# Two helices against a Clostridium NUDIX hydrolase

NUDIX hydrolases are enzymes that typically cleave nucleoside diphosphates linked to another chemical group. The target here is one from *Clostridium*, possibly a single domain of the full protein.

Target sequence: MIKFEENGVVFNLRTAGIIIEDGYVFLERKESDDFWSIPGGRTEFMEETYDTVIREYKEELNAIVKPIRQVYLTEDFFVYEKSQYHEIGFYYLTELVSREFADKNKTYIGKEGREDLIYKWFNLELINNIKVYPKFLEEGLLNIPDKIEKIIQK

The binder is an 87-residue miniprotein that meets the target with two helices.

Starting binder sequence: GGREVREAIARAFREEVAQLFEQIDEVHEEADGMDDEEVQERLEALAAGIDSSWRFYSGLELAQLEAEEDDDDDDSAFALLRARRRQ

Modelled complex:
Amino acid sequence: MIKFEENGVVFNLRTAGIIIEDGYVFLERKESDDFWSIPGGRTEFMEETYDTVIREYKEELNAIVKPIRQVYLTEDFFVYEKSQYHEIGFYYLTELVSREFADKNKTYIGKEGREDLIYKWFNLELINNIKVYPKFLEEGLLNIPDKIEKIIQK
Amino acid sequence: GGREVREAIARAFREEVAQLFEQIDEVHEEADGMDDEEVQERLEALAAGIDSSWRFYSGLELAQLEAEEDDDDDDSAFALLRARRRQ
């Protein structure tokens, strides 16, 4: 993977699409993980963040989505595999176009490389009963802002 | 060398994004004196600026990596970086 790096700090751009319908939010989890997150991925070099949302949903679940507006803009500073990361995150409120994934009672299976991804709808009234990452989403999914909100995570 | 140029590209990206985040903070600090639609428009423009900054500097990074494979001149990347910073 090509790294965008200065003084031992790797810069990433990650983009995710938040889908909320009928009081439920659409989340993903790697089969090996114990936490849920917003579907998305690393924005490729020269790629627009809008296109990242569309591409990642298509690649991982074969789902068609439409990003509507940006709601969160984040900075995350962390260490992974002994490298320091400065990651910028774009979060879009996103519409699910593919109706085959709209049943709130079903579990769906997608792929990232060789690993299965589990997709489920979660009732927002009960969202505090599950682990969601990044941590700001524990409150942020309950109160989607009308204007872009900046979040710093350390 | 090539690493020096790539680090200069990454530094320019970091500095530009830091300035854009500062401007986002200023919009939020001034929001009480602005109507909601104006605040939203300014925030969207600044976020689009970060998106544009990513596309520009990651494009320079890719071009630089290709130039290093072909043994091209490093001076073009530094010239482009200087021109963008003056804008």

Every structure and every verdict below was computed, not measured at the bench, so whether any of these designs really binds is unknown.

The target's site is mixed. It has a greasy part, built from F4, F11, L13, F45, L73, I88 and F90. Around it lie charged residues: E5, E6, E44, E47 and E48 on the acidic side, K3, K147 and K150 on the basic side. Exposed backbone at E44, M46, T49 and I148 offers hydrogen bonds.

In the starting model, the binder's helix 1 laid A10 and F13 against target F4 and F11, while R11 and R14 formed salt bridges with E6 and D25 formed one with K150. On helix 2, W54 reached F4, L13, T43, E44 and F45, D51 hydrogen-bonded to T49, and D36 paired with K147.

## E61Y

Engineered into the parent sequence, the E61Y mutation was predicted to tighten binding to the target. Position 61 is on the binder's helix 2, where the original glutamate lay against F4 and F45. The tyrosine kept F4, let go of F45, and added contact with K3, including a hydrogen bond to its backbone. An aromatic ring probably suits a phenylalanine neighbor better than a charged carboxylate does. E61Y was carried forward.

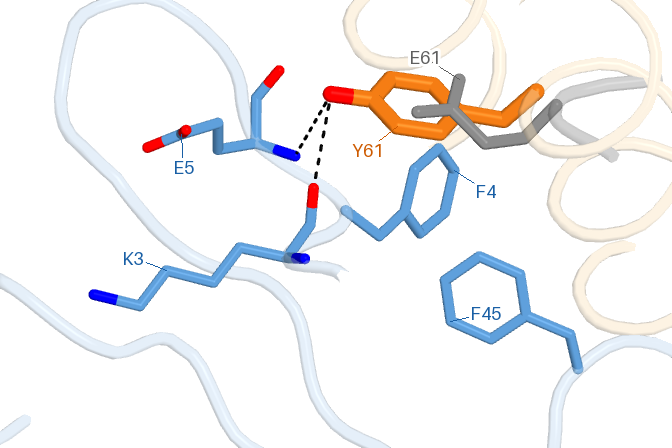
E61Y in close-up, with the old side chain in gray, the new one in orange, and target residues K3, F4, E5 and F45 in blue. These views use one predicted model apiece and draw its polar contacts as dashes; only those that persist from model to model count as bonds in the text.

## R11A, D51K, W54Y and Y57R

Under R11A, D51K, W54Y and Y57R together, binding to the target was predicted to be far worse. A11 lost the salt bridge to E6 that R11 had made on helix 1. On helix 2, K51 gave up D51's hydrogen bonds to T49 for one to the backbone of E47. Y54 no longer touched T43, E44 or F45, and R57 rested on F4. The whole binder also shifted in the model, so the large drop can't be pinned on any one substitution. The parent sequence stayed as it was.

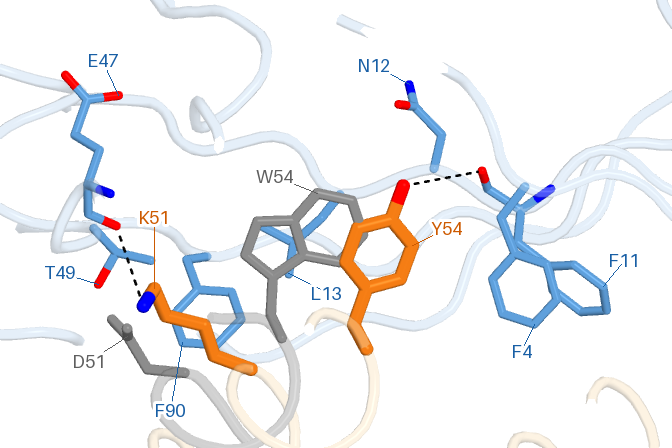
W54Y and D51K in close-up, with target residues F4, F11, N12, L13, E47, T49 and F90.

## E44D

Should E44D be made, the model predicted, recognition of the target would continue about the same. E44 sits on helix 2 with only slight contact to the target's I148, and the shorter aspartate was no different. Nearby, Q40 lost a hydrogen bond to the backbone of I148. The charge was unchanged and the contact was slight to begin with, which probably explains the flat result. The parent sequence kept E44.

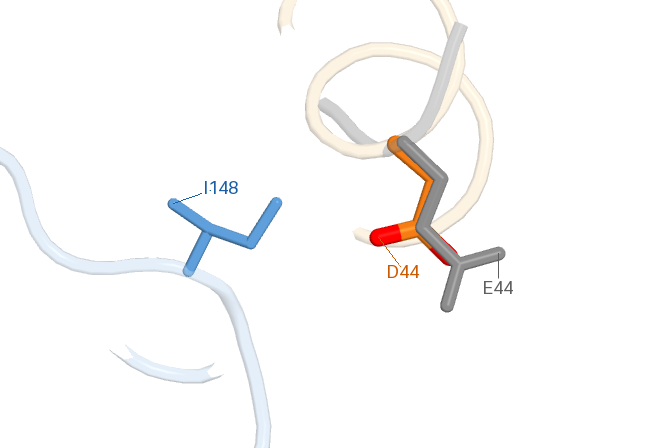
E44D in close-up, with target residue I148.

## E7N, F21L, A47S and S58T

E7N, F21L, A47S and S58T in the binder were expected, as a set, to raise affinity for the target. On helix 1, E7 had sat against the acidic E6, while N7 hydrogen-bonded to the target's own N7. L21 kept E75 and K150 but lost F21's contact with L73 and I88. On helix 2, S47 gained a hydrogen bond to Q70, and T58 added F4 while keeping F45 and the hydrogen bond to the backbone of M46. The new polar contacts may have helped, but the set doesn't show which change mattered. All four joined E61Y in the parent sequence.

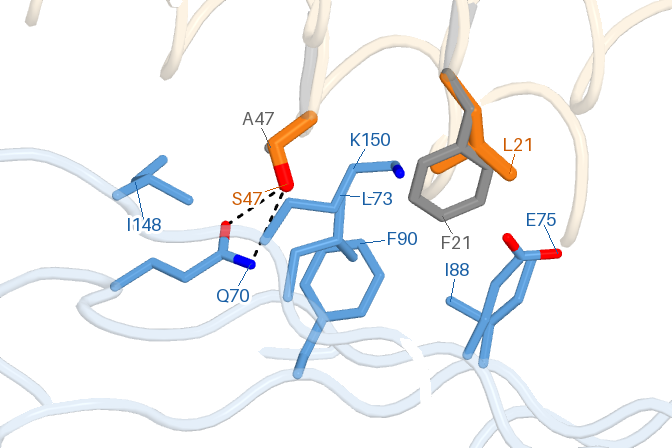
F21L and A47S in close-up, with target residues Q70, L73, E75, I88, F90, I148 and K150.

## F13L, I24V, L43A and D51I

Scored together: F13L, I24V, L43A and D51I. Predicted verdict: a large loss. L13 still met F4 and F11, V24 still met K150, and A43 still met I148, each with a smaller or differently shaped side chain. The clearest change was at position 51 on helix 2, where isoleucine can't replace aspartate's hydrogen bonds to T49, though it did touch L13 and F90. That lost polarity may have contributed, but four substitutions were made at once. The parent sequence was kept.

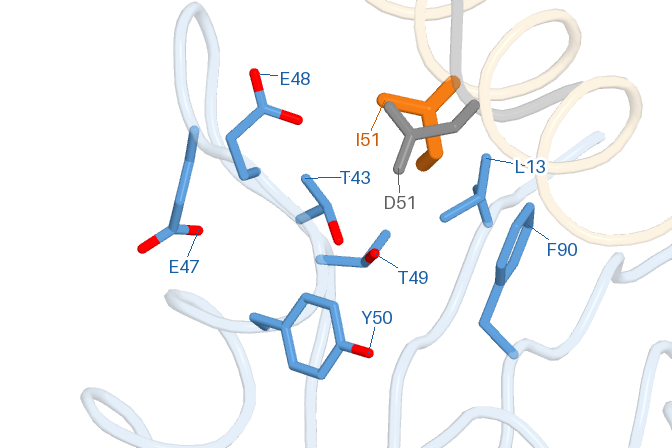
D51I in close-up, with target residues L13, T43, E47, E48, T49, Y50 and F90.

## Y61F

Our model estimated that Y61F left binding about the same. In the parent sequence, Y61 hydrogen-bonded to the backbone of K3 and E5 and lay on F4. F61 lost those hydrogen bonds but touched I2 and K3 as well as F4. The extra nonpolar contact may have offset the missing hydroxyl. Y61 stayed in the parent sequence.

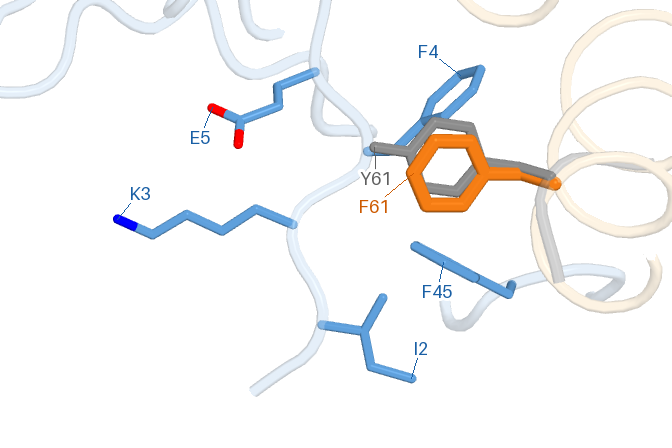
Y61F in close-up, with target residues I2, K3, F4, E5 and F45.

## I9Y, R11Y, L21F and D51S

Engineered into the parent sequence, the combined I9Y, R11Y, L21F and D51S mutant was predicted to loosen binding to the target. Y9 had only marginal contact with F4, as I9 had. Y11 still touched E6 but, being uncharged, lost the salt bridge. F21 regained L73 and I88, while S51 lost every contact with T49 and met F90 instead. Lost polar pairing is a plausible cause, though the set doesn't separate position 11 from position 51. Nothing was carried forward.

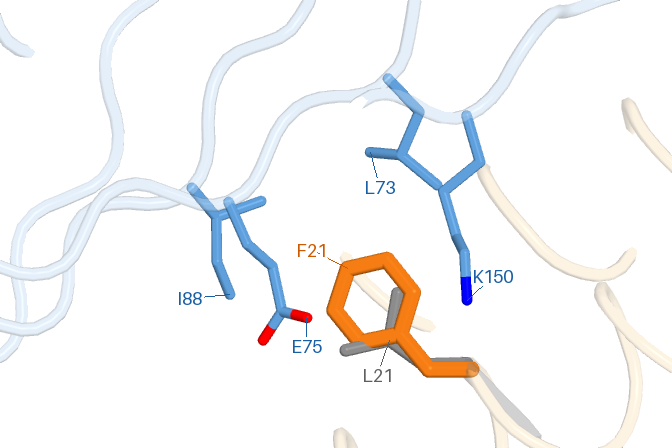
L21F in close-up, with target residues L73, E75, I88 and K150.

## N7E, S47V, T58S and Y61F

Under N7E, S47V, T58S and Y61F together, binding to the target was predicted to be worse. E7 sat against the like-charged E6 and lost the hydrogen bonds to the target's N7. V47 exchanged the hydrogen bond to Q70 for broader contact with L73, F90 and I148. S58 let go of F4, and F61 again lay along I2, K3 and F4. Y61F alone had changed little, so the loss probably came from the other three or from the combination. The parent sequence stayed in place.

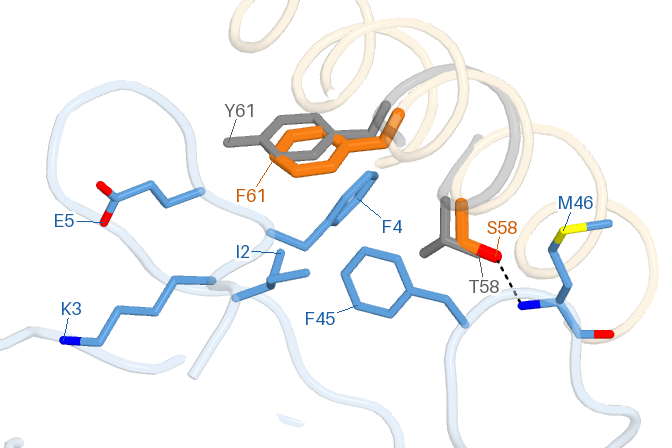
Y61F and T58S in close-up, with target residues I2, K3, F4, E5, F45 and M46.

## R14K, I24D, V39Y and T58F

Should R14K, I24D, V39Y and T58F be made together, the model predicted, recognition of the target would deteriorate badly. K14 kept the salt bridge to E6, and D24 formed a new one with K150. Y39, however, lost V39's contact with K147, and F58 lost the hydrogen bond to the backbone of M46. Phenylalanine has no polar group to replace that bond, a possible part of the loss. The four effects remain tangled, and the parent sequence was unchanged.

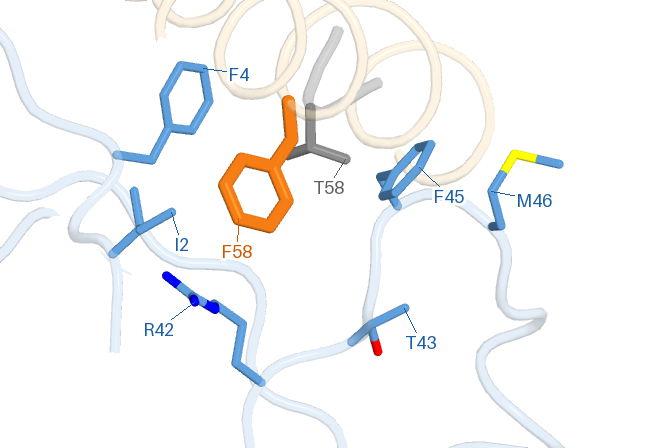
T58F in close-up, with target residues I2, F4, R42, T43, F45 and M46.

## W54V

W54V in the binder was expected to lower affinity for the target sharply. This single substitution isolates the tryptophan on helix 2, which had touched F4, N12, L13, T43, E44 and F45 and hydrogen-bonded to the backbone of E44. V54 kept only L13. Valine is probably too small to span this surface, and it can't make the hydrogen bond. W54 remained in the parent sequence.

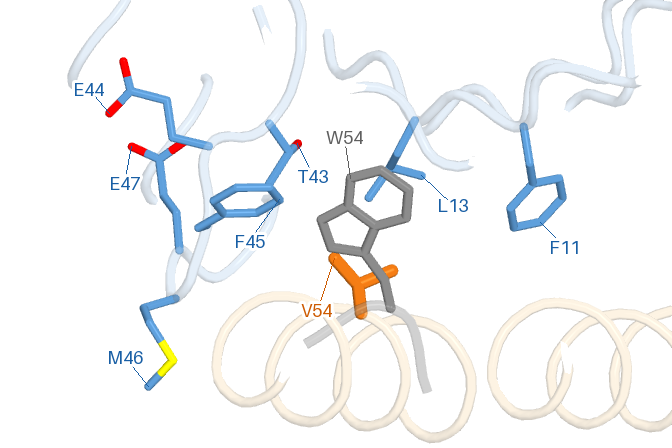
W54V in close-up, with target residues F11, L13, T43, E44, F45, M46 and E47.

## A10L, Q40L, R55I and L62E

Scored together: A10L, Q40L, R55I and L62E. Predicted verdict: a large loss. In the parent sequence, A10 met F4, E6 and F11, Q40 met K147 and I148, R55 lay along M46, E47 and E48, and L62 touched I2 and F45. The model could not place the mutant reliably on the target, so there are no new contacts to interpret. Putting a charge at position 62, beside nonpolar residues, looks unfavorable, but the set doesn't prove it. The parent sequence stood.

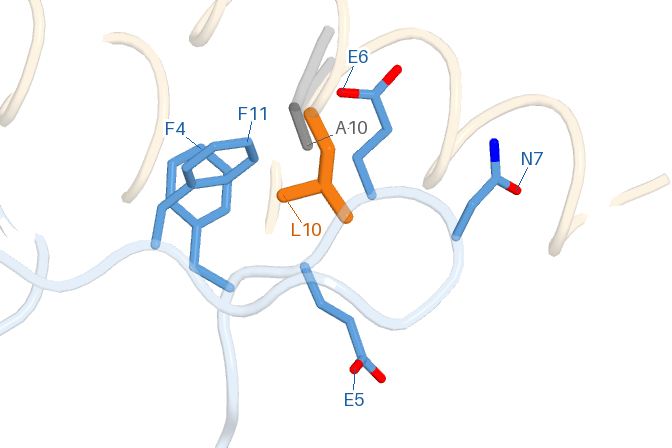
A10L in close-up, with the mutant laid onto the earlier design's pose and target residues F4, E5, E6, N7 and F11.

## R14Y, L43G, W54F and L65G

Our model estimated that R14Y, L43G, W54F and L65G together greatly diminished binding. Y14 lost the salt bridge to E6, and G43 and G65 gave up most or all of their contact with I148 and I2. F54 touched only F11 and L13. Though still aromatic, phenylalanine is smaller than tryptophan and can't hydrogen-bond through its side chain, which fits the earlier W54V loss. The other three changes may have added to the damage. None was kept.

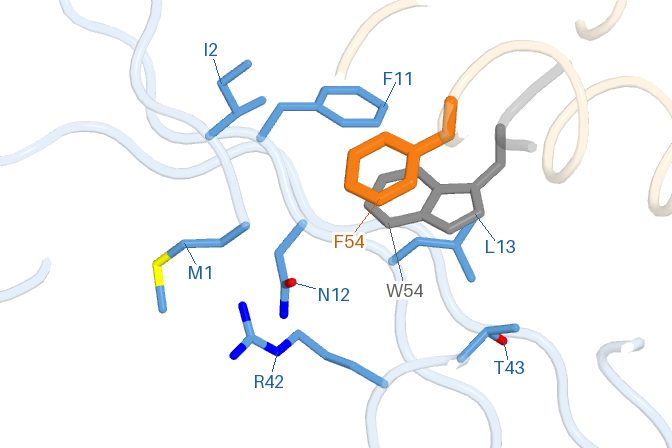
W54F in close-up, with target residues M1, I2, F11, N12, L13, R42 and T43.

## A10F

Engineered into the parent sequence, the A10F mutation was predicted to preserve binding at about the same level. On helix 1, F10 kept A10's contacts with F4, E6 and F11 and added E5 and V9. Meanwhile, N7 lost its hydrogen bonds and R14 its salt bridge with E6. Added ring contact may have balanced those losses. The parent sequence kept A10.

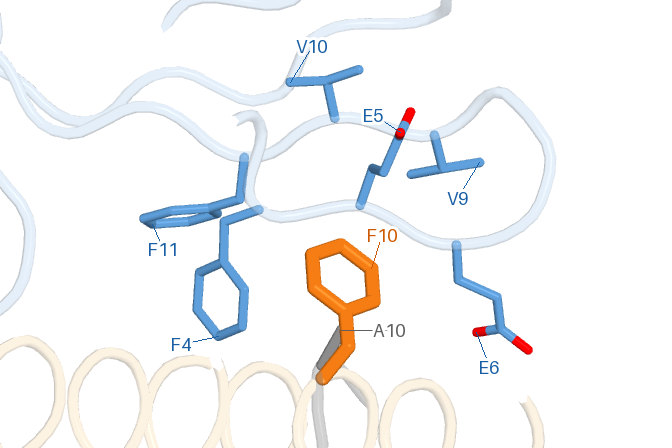
A10F in close-up, with target residues F4, E5, E6, V9, V10 and F11.

## L21I

Under L21I, binding to the target was predicted to be about the same. Both side chains lay against E75 and K150 from helix 1. Leucine and isoleucine are similar in size and equally nonpolar, which probably accounts for the result. L21 was retained.

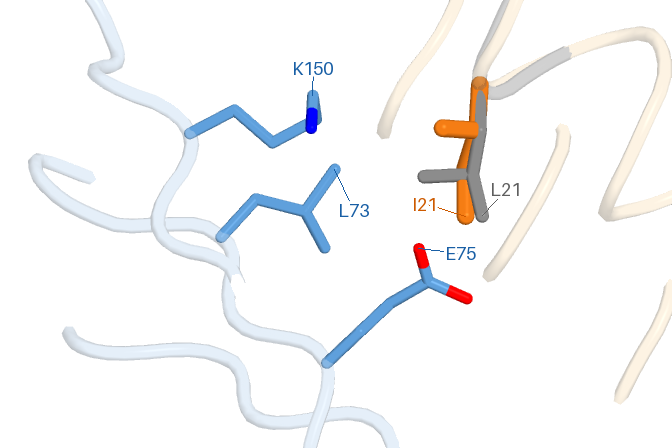
L21I in close-up, with target residues L73, E75 and K150.

## E44Y

Should E44Y be made, the model predicted, recognition of the target would continue about the same. Y44 made fuller contact with Q70 and I148 than E44 had, while R11 lost its salt bridge with E6. The gain and the loss may have cancelled out. The parent sequence kept E44.

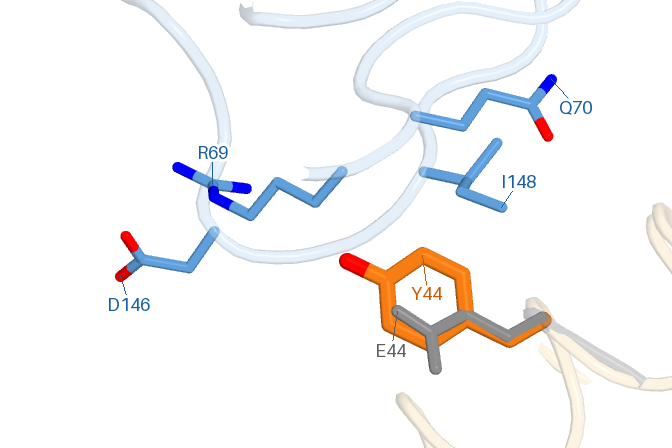
E44Y in close-up, with target residues R69, Q70, D146 and I148.

## N7M, L21W, D25E and H28R

N7M, L21W, D25E and H28R in the binder were expected, together, to lower affinity for the target. W21 reached L73 and T74 and hydrogen-bonded to E75. Elsewhere on helix 1, M7 lost the hydrogen bonds to the target's N7, E25 lost the salt bridge to K150, and R28 lost the hydrogen bond to the backbone of I148. The lost polar contacts probably outweighed the tryptophan's gains, though no single change can be blamed. The parent sequence carried on.

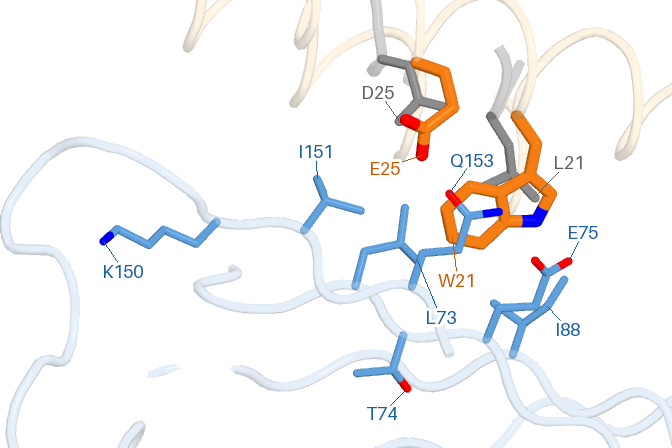
L21W and D25E in close-up, with target residues L73, T74, E75, I88, K150, I151 and Q153.

## R14I, I24S, Q40L and R55E

Scored together: R14I, I24S, Q40L and R55E. Predicted verdict: a large loss. I14 lost the salt bridge to E6, S24 had little contact with K150, and L40 lost the hydrogen bond to the backbone of I148. On helix 2, E55 placed a negative charge near E48, where repulsion is likely. The set can't say how much each contributed. The parent sequence was unchanged.

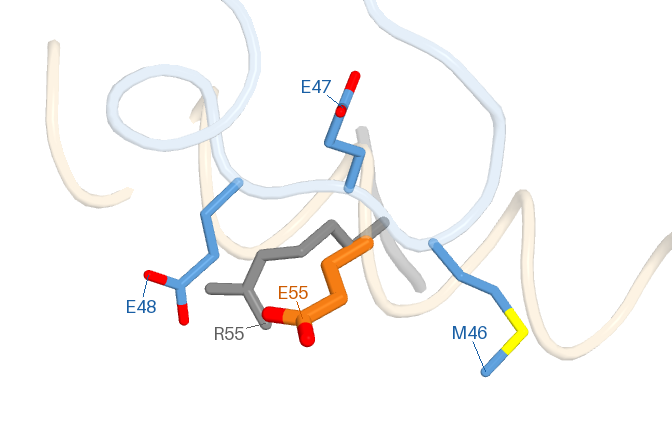
R55E in close-up, with target residues M46, E47 and E48.

## L21F

Our model estimated that L21F left binding about the same. F21 added L73 and I88 to L21's contacts with E75 and K150, but R11 lost its salt bridge with E6, and I24 lost K150. These shifts may have offset the larger ring's gains. L21 stayed.

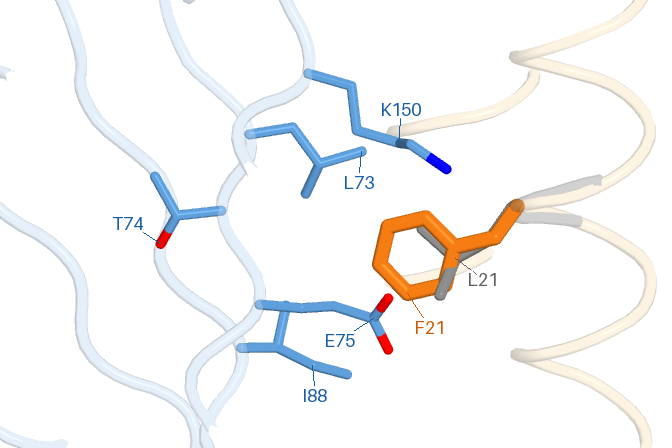
L21F in close-up, with target residues L73, T74, E75, I88 and K150.

## The final design

The best design overall carries E7N, F21L, A47S, S58T and E61Y, and was predicted to bind better than the start.

Final binder sequence: GGREVRNAIARAFREEVAQLLEQIDEVHEEADGMDDEEVQERLEALSAGIDSSWRFYTGLYLAQLEAEEDDDDDDSAFALLRARRRQ

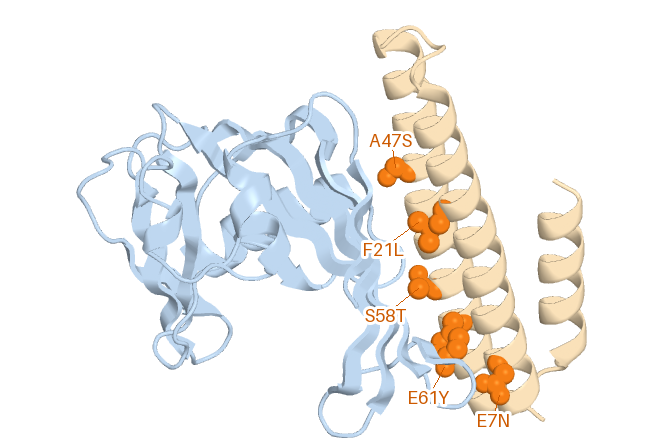
The whole final complex, with the target in pale blue, the binder in pale orange, and the side chains that differ from the start as orange spheres.

## What this target wants from a binder

The clearest preference is for tryptophan at binder position 54, against F4, L13, T43, E44 and F45. Valine alone was predicted to cost a great deal, and tyrosine and phenylalanine appeared only in sets that also did badly. Position 61 favors an aromatic side chain over glutamate beside F4, and tyrosine and phenylalanine scored about alike there.

Other preferences are less certain because the changes came in groups. Aspartate at 51 suits T49, and lysine, isoleucine and serine there all came with losses. At 55, arginine suits the acidic E47 and E48, so glutamate is best avoided. D25 pairs well with K150, and L62 and L65 give nonpolar contact near I2. N7, S47 and T58 arrived with a predicted gain, but their separate shares are unknown.

Some positions are forgiving. Position 21 accepted leucine, isoleucine or phenylalanine, position 44 accepted glutamate, aspartate or tyrosine, and position 10 accepted alanine or phenylalanine. The salt bridges from R11 and R14 to E6 look useful, but each vanished in at least one mutant whose predicted binding held steady, so neither seems decisive alone. Overall, the predictions favor keeping the large aromatic anchor at 54, matching charges around the rim, and not trading helix 2's polar contacts for grease.